# Tuning a minibinder against a Micrococcus DUF732 protein

The target is a DUF732 domain-containing protein from Micrococcus, or possibly one domain of it. The binding site combines a short strand with neighboring helices and loops.

Target sequence: MRTGRDTTRTARTTALLLLPLVLVGLTGCADDSDDGYVDFAAYEQEFHDYAERLPLPEGDSYGELRPPEEPTEYGVDAGRVLALSYYTCFWTREYLRAHDDGDVPRRDRAEGRLADGLKDPMIKYSVGNPEREALDEARLGDLTKFRQEVAANCPEGS

Starting 64-residue binder: MTLDVLLVRELKDGSKLVAYEDDDGELVYARIDKDGKVTKLDNPEEYGVRYPRFEIPLRIKLKN

Structure prediction before any mutation:
Amino acid sequence: MRTGRDTTRTARTTALLLLPLVLVGLTGCADDSDDGYVDFAAYEQEFHDYAERLPLPEGDSYGELRPPEEPTEYGVDAGRVLALSYYTCFWTREYLRAHDDGDVPRRDRAEGRLADGLKDPMIKYSVGNPEREALDEARLGDLTKFRQEVAANCPEGS
Amino acid sequence: MTLDVLLVRELKDGSKLVAYEDDDGELVYARIDKDGKVTKLDNPEEYGVRYPRFEIPLRIKLKN
């Protein structure tokens, strides 16, 4: 009986072949954040890239972000979370419109899209999971939280 | 001054709804307008800070 560990990856000849130069100095003023914060350009790229995976109701769009006047840096995932928040708000509005029109197929589609949003990885940034509570209540006929979200927070949608 | 906040959402007028810890360690909800003016919110519920709510770390340099 033998249970030999084969740990003999014999010596690699990968000595130090390259001495990377730290070129941070060329971009130092723009990238001295070492804690994962990014500038507006990266934030906007994150937003639009992530939005490609989050289809909106017909007639809605993510639009363009506008840089703030004050210098701002954005934490990890900031653009992705914003895209999910737009997605949630627009499908909530579509749900309400379909409900008010008595259009059951459209309402059910919007419900399915909202349920998909609860599975999106960026939902981890939703403290207390109020999106799930709102959807559960809507399924029971209480649209109060949905109307609150749309009235307070949705982009105009034009 | 640099302010580290949690972005709750951007409002329709372009201002930001944020949360941060004040100097006493208390959680504060505030609105930061496009000029960087910070206004604490006594009734944050009127801005929908609870539902739906996402929190995004921002670092904002304010004029003072």

Binder residues 58–61 form its last strand, which pairs with the target backbone at P71 and E73. Before it, the binder's 50s loop crosses target G75, V81, Y125 and E131. All structures and outcomes here are computed, not measured. Each trial makes replacements in the parent sequence, meaning the best binder so far.

## The 50s loop and last strand

Trial 1 combines E21D, E55R, P57Y and L58Q, and predicted engagement of the target improves. Second-strand position 21 makes no steady contact. Binder R55 and Y57 keep the backbone hydrogen bonds to target Y125 and G75, while Q58 retains target Y74 but loses T72. The pose shifts, and binder R53 gains salt bridges to target E131 and E149. These may explain the gain, though no single replacement can be credited. All four carry forward.

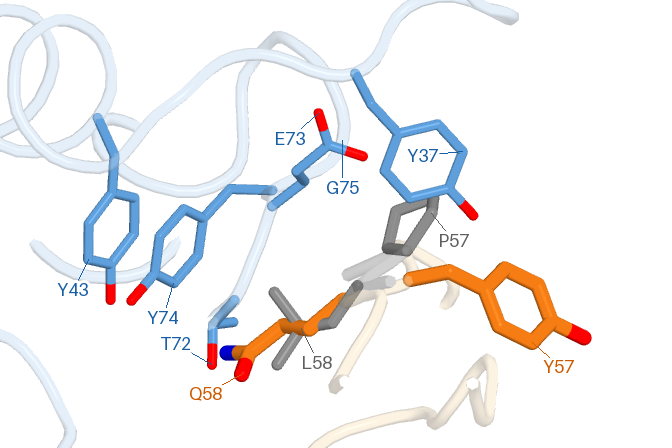
P57Y and L58Q near target Y37, Y74 and G75, with old side chains gray, new ones orange and target residues blue. Only one of the repeated predictions is pictured each time, with dashes for its possible hydrogen bonds; the text counts only contacts that most of the models share.

Trial 2, Y51P with K61T, is predicted to associate more readily than the parent sequence. Binder Y51 only grazes the target, and proline has no steady contact. T61 keeps lysine's backbone bond and packing with target P71. The contacts don't explain the gain, but both replacements stay.

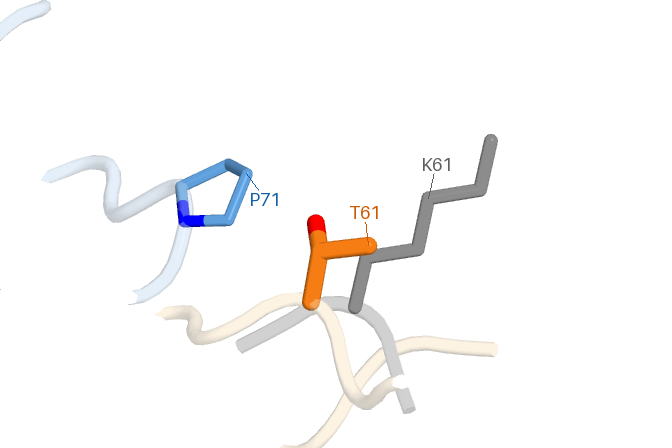
K61T beside target P71, with the old binder laid onto the new pose.

Under R50K and R55L in trial 3, predicted affinity moves downward. Binder R50 hydrogen-bonds to the backbone of target Q148 and packs on A152, whereas lysine merely brushes them. L55 adds packing on target Y125 and V127, but binder F54 loses Y125 and D4 loses its bond to target Y37.

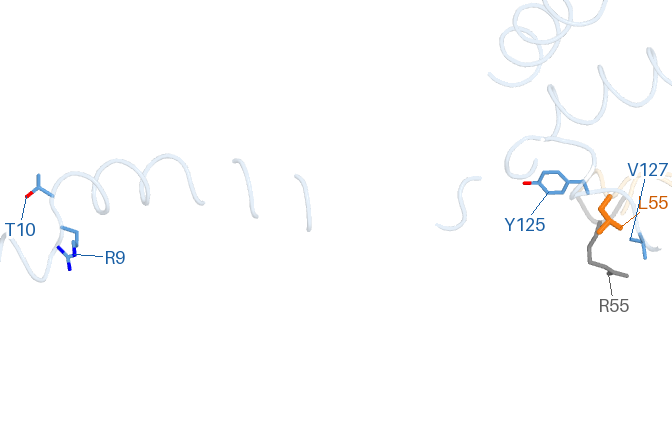
R55L near target Y125 and V127.

In trial 4, D22N and R50H shift modelled binding unfavorably. Second-strand position 22 has no steady contact either way, and histidine gives up the contacts of binder R50. That is the visible difference, but it need not be the cause.

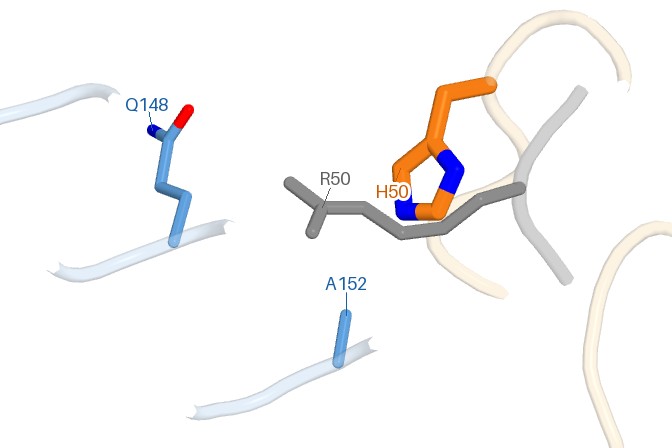
R50H near target Q148 and A152.

By the model's reckoning, trial 5, D21Y with K63P in the tail, gives a much weaker binder. Neither position steadily touches the target. Binder I56 loses target D77 and Y125, and D4 loses target Y37, suggesting an indirect effect.

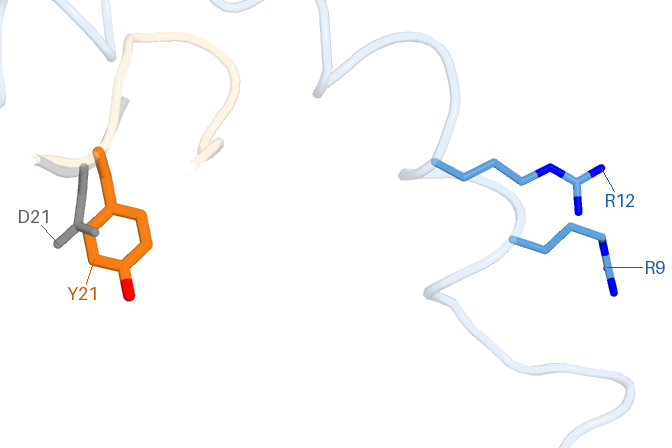
D21Y with target R9 and R12.

## The helical pocket and its flanks

Trial 6 introduces F54Y and R59H, and predicted binding declines sharply. Tyrosine keeps phenylalanine's packing on target V81, S85, Y125 and S126 and adds a hydrogen bond to E131. Histidine bonds to target Y37 but loses the salt bridge to target D35. Losing that charge pair or crowding a hydroxyl into the pocket could be responsible.

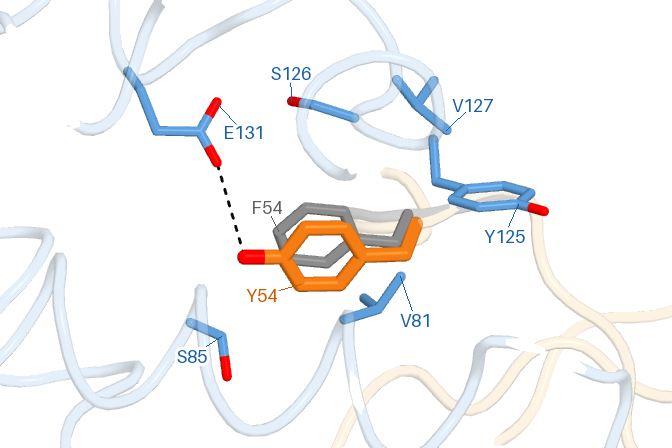
F54Y among target V81, S85, Y125 and E131.

For trial 7, D21E, Y57P and Q58I, the expected result is a large loss of engagement. Position 21 stays out of contact, P57 keeps target Y37 and G75, and I58 still packs on target Y74. The contacts offer no clear explanation.

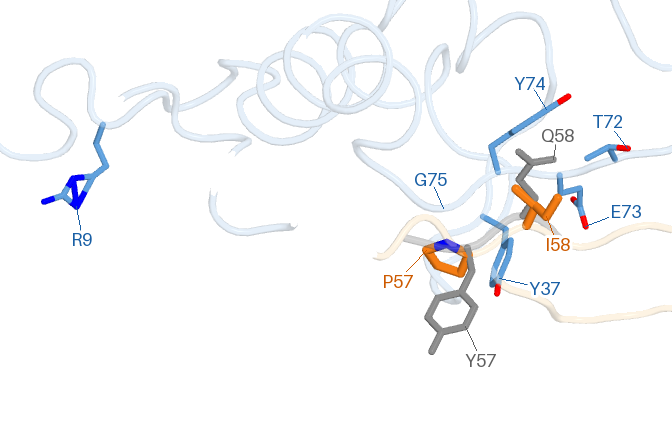
Y57P and Q58I near target Y37, Y74 and G75.

The trial 8 variant, D22Q, F54M and I60Y, is predicted to associate far less readily. Position 22 remains uninvolved. Flexible methionine loses target S85, perhaps filling the pocket less well than a ring. Y60 packs on target E70 and T72, where isoleucine barely reaches the target, but binder T61 stops packing on target P71.

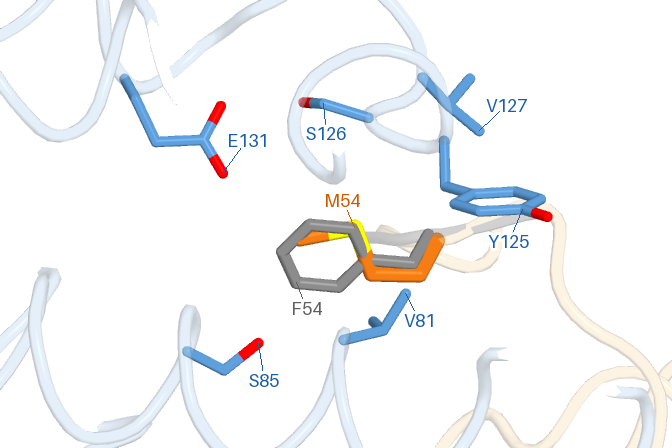
F54M among target V81, S85, Y125 and S126.

With P52I, R53H and R59H in trial 9, computed affinity drops steeply. No reliable pose emerges, so the new contacts are unknown. In the parent sequence, P52 only skims target V127, but R53 pairs with target E131 and E149, and R59 with target D35. Shorter, mostly neutral histidines would be poor substitutes against these carboxylates.

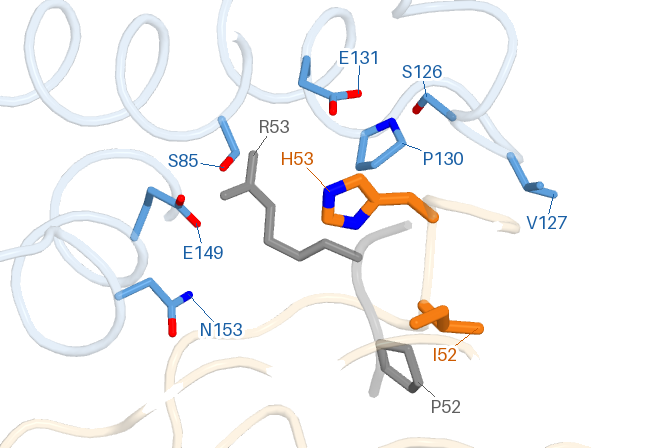
R53H and P52I near target V127, E131 and E149.

Placed in the parent sequence, D22I and R53S (trial 10) move predicted binding the wrong way. Position 22 again makes no steady contact. Serine keeps the backbone bond to target V127 and hydrogen-bonds to E131, but the salt bridges go and the pose shifts. This acidic patch seems to prefer a long, positive side chain.

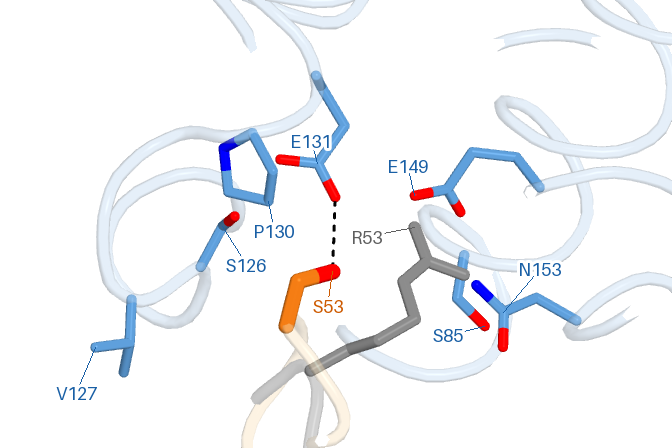
R53S near target V127, P130, E131 and E149.

Trial 11 brings K16E, R50Q, Y57A and R59H, which the model rates a far weaker binder. It finds no dependable pose. Binder K16, on the second strand, normally pairs with target E70, so glutamate would likely be repelled. The other replacements remove side chains that contact target A152, Y37 and D35, so the blame cannot be divided.

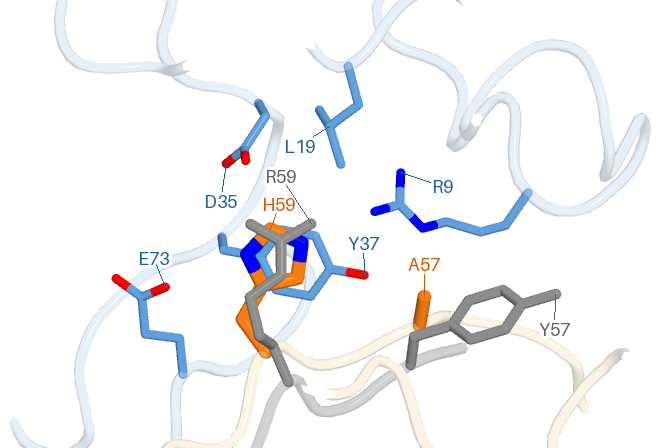
R59H and Y57A near target D35, Y37 and E73, with the variant laid onto the earlier design's pose.

The replacements in trial 12 are R50H and I56W, and predicted binding falls greatly, with no trustworthy pose. Binder I56 ordinarily nestles against target D77, A78 and Y125. R50H was also in the milder loss of trial 4, which hints that tryptophan is too bulky here.

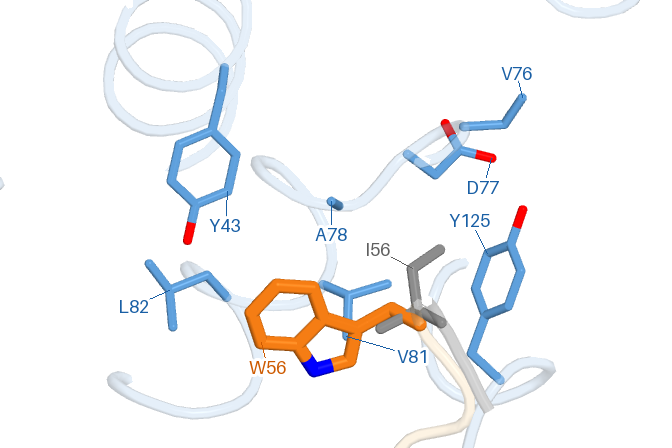
I56W among target D77, A78, V81 and Y125.

Trial 13 tests D4E, D21E, F54L and Y57P, and modelled engagement suffers badly. The pose shifts, with position 21 still out of contact. First-strand E4 loses aspartate's bond to target Y37, and P57 stops packing there. L54 picks up target L84 and I123 but drops Y125, as does binder I56. Weaker packing on these tyrosines may contribute.

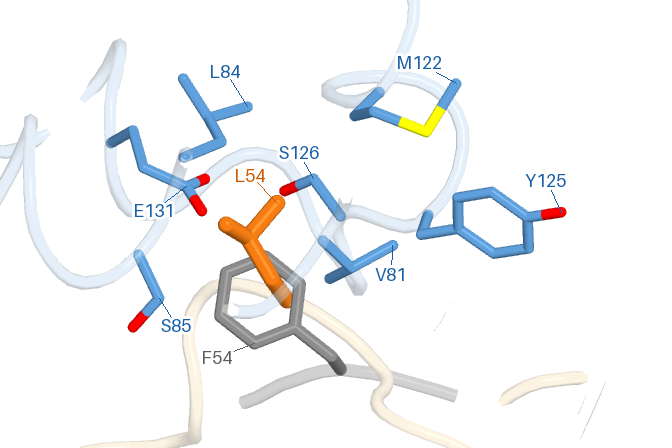
F54L among target V81, L84, S85 and Y125.

## The rim and the supporting strands

In trial 14, D4E, Y57M and T61S give a variant expected to associate less readily. M57 and S61 preserve their predecessors' contacts with target Y37, G75 and P71. E4 again barely reaches target Y37, so its extra methylene may misplace the carboxylate.

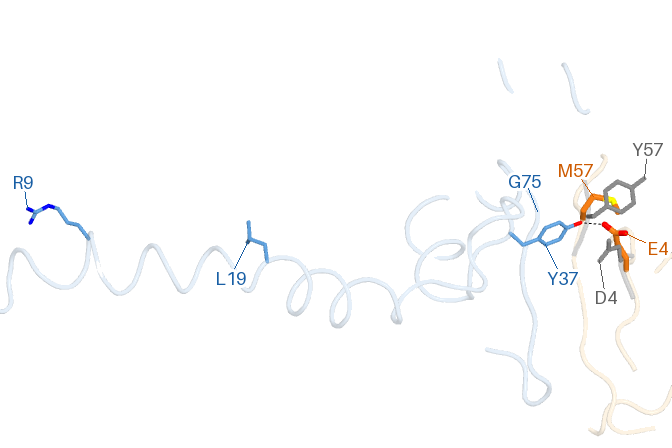
Y57M and D4E near target Y37 and G75.

Under D4I and K16R in trial 15, predicted affinity slips. R16 keeps the salt bridge to target E70, packs on P68 instead of E70, and bonds to T72. Isoleucine's side chain cannot hydrogen-bond to target Y37, which may offset those additions.

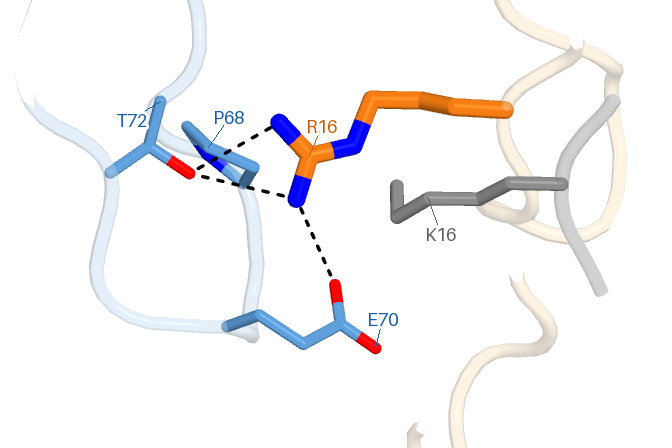
K16R near target P68, E70 and T72.

Trial 16, L41I with R50G, shifts computed binding favorably. Loop position 41 has no steady contact, and glycine abandons target Q148 and A152. The contacts of binder R50 are therefore dispensable, which weakens them as an explanation for trials 3 and 4. Glycine might relax the loop, but its effect cannot be separated from L41I. Both carry forward.

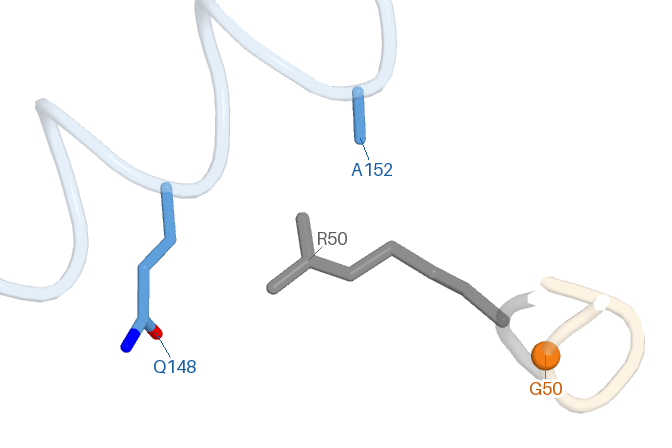
R50G near target Q148 and A152.

The model judges trial 17, with D4R, P52E, I56M and R59K, a much weaker binder. R4 still bonds to target Y37, and M56 keeps isoleucine's packing partners. K59 loses the salt bridge to target D35 despite its charge, so arginine's reach may matter. E52 loses a faint touch on target V127 and adds negative charge near an acidic patch.

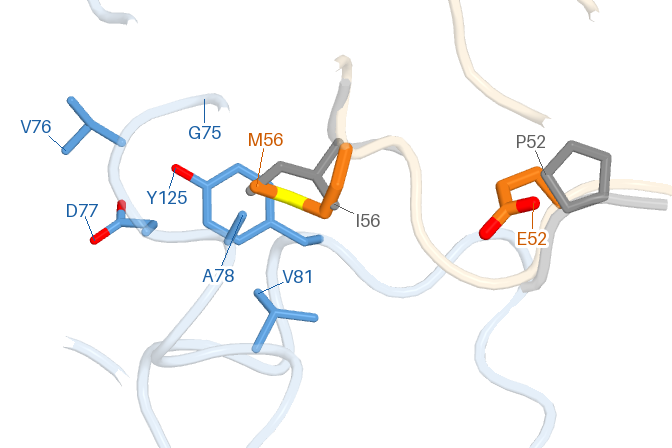
I56M and P52E, with target D77, A78, V81 and Y125.

Trial 18 makes the replacements D4N, F54L, R59Y and I60G, and predicted binding deteriorates severely. No convincing pose forms. The binder gives up its pocket ring and the arginine facing target D35, while glycine may loosen the last strand. D4N also alters the partner of target Y37.

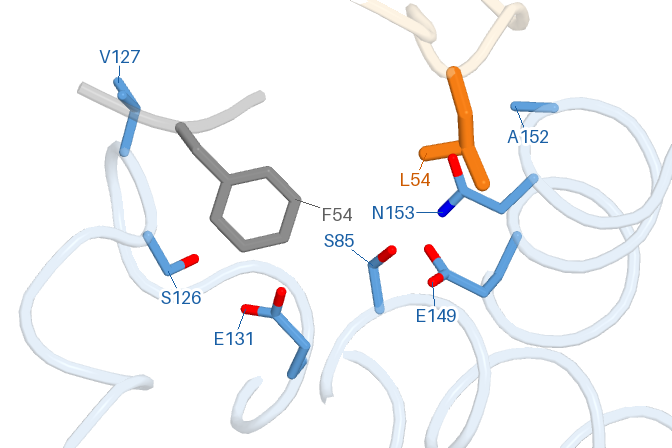
F54L near target S85, S126 and E131, with the variant laid onto the earlier design's pose.

For trial 19, L7F, L17I and D21Y, predicted engagement improves. These first- and second-strand positions make no steady target contact, but the pose shifts, perhaps through repacking within the binder. Binder F54 gains target L84 and I123, while R53 packs on target E149 and loses its salt bridge to E131. Binder D4 loses target Y37, so that bond is not essential, and D21Y, seen in trial 5, is evidently tolerable in this setting. All three are kept.

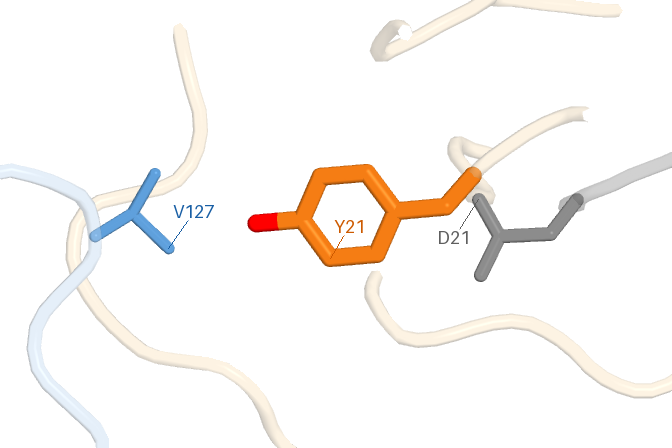
D21Y with target V127.

## What the target wants

Trial 19 gives the best design overall, with a confidently modelled interface and much better predicted binding than the start.

Final sequence: MTLDVLFVRELKDGSKIVAYYDDDGELVYARIDKDGKVTKIDNPEEYGVGPPRFRIYQRITLKN

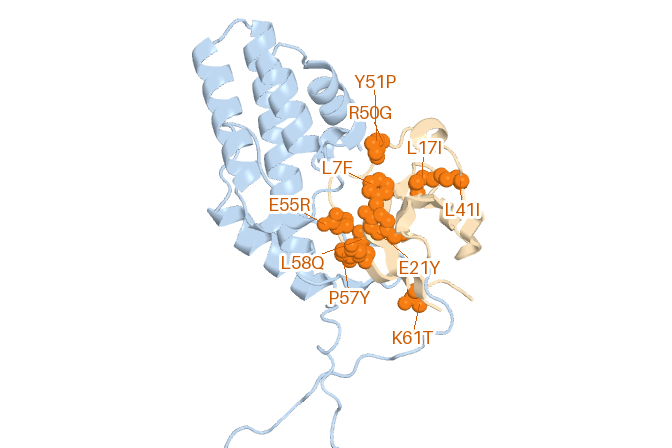
The final complex, with the target pale blue, the binder pale orange and side chains that differ from the start as orange spheres.

The predictions favor a binder whose residues 53–61 lie along the site, making backbone bonds to target V127, Y125, G75, E73 and P71. Binder position 54 suits phenylalanine, seated among target V81, L84, S85 and I123. Position 56 suits a compact hydrophobe such as isoleucine against target A78, V81 and L82. Positive side chains should meet the target's acids: binder R53 at E149, R59 at D35 and E73, and K16 at E70. The best design also holds R55 and Y57 against target Y125, Q58 against target Y74, and D4 paired with target R2.

The predictions argue against replacing F54 or the arginines at 53 and 59, putting a bulky ring at 56, or reversing the charge at 16. Since every trial combined replacements, these preferences are inferences. Positions away from the interface deserve attention too, as several predicted gains came with replacements that make no steady target contact.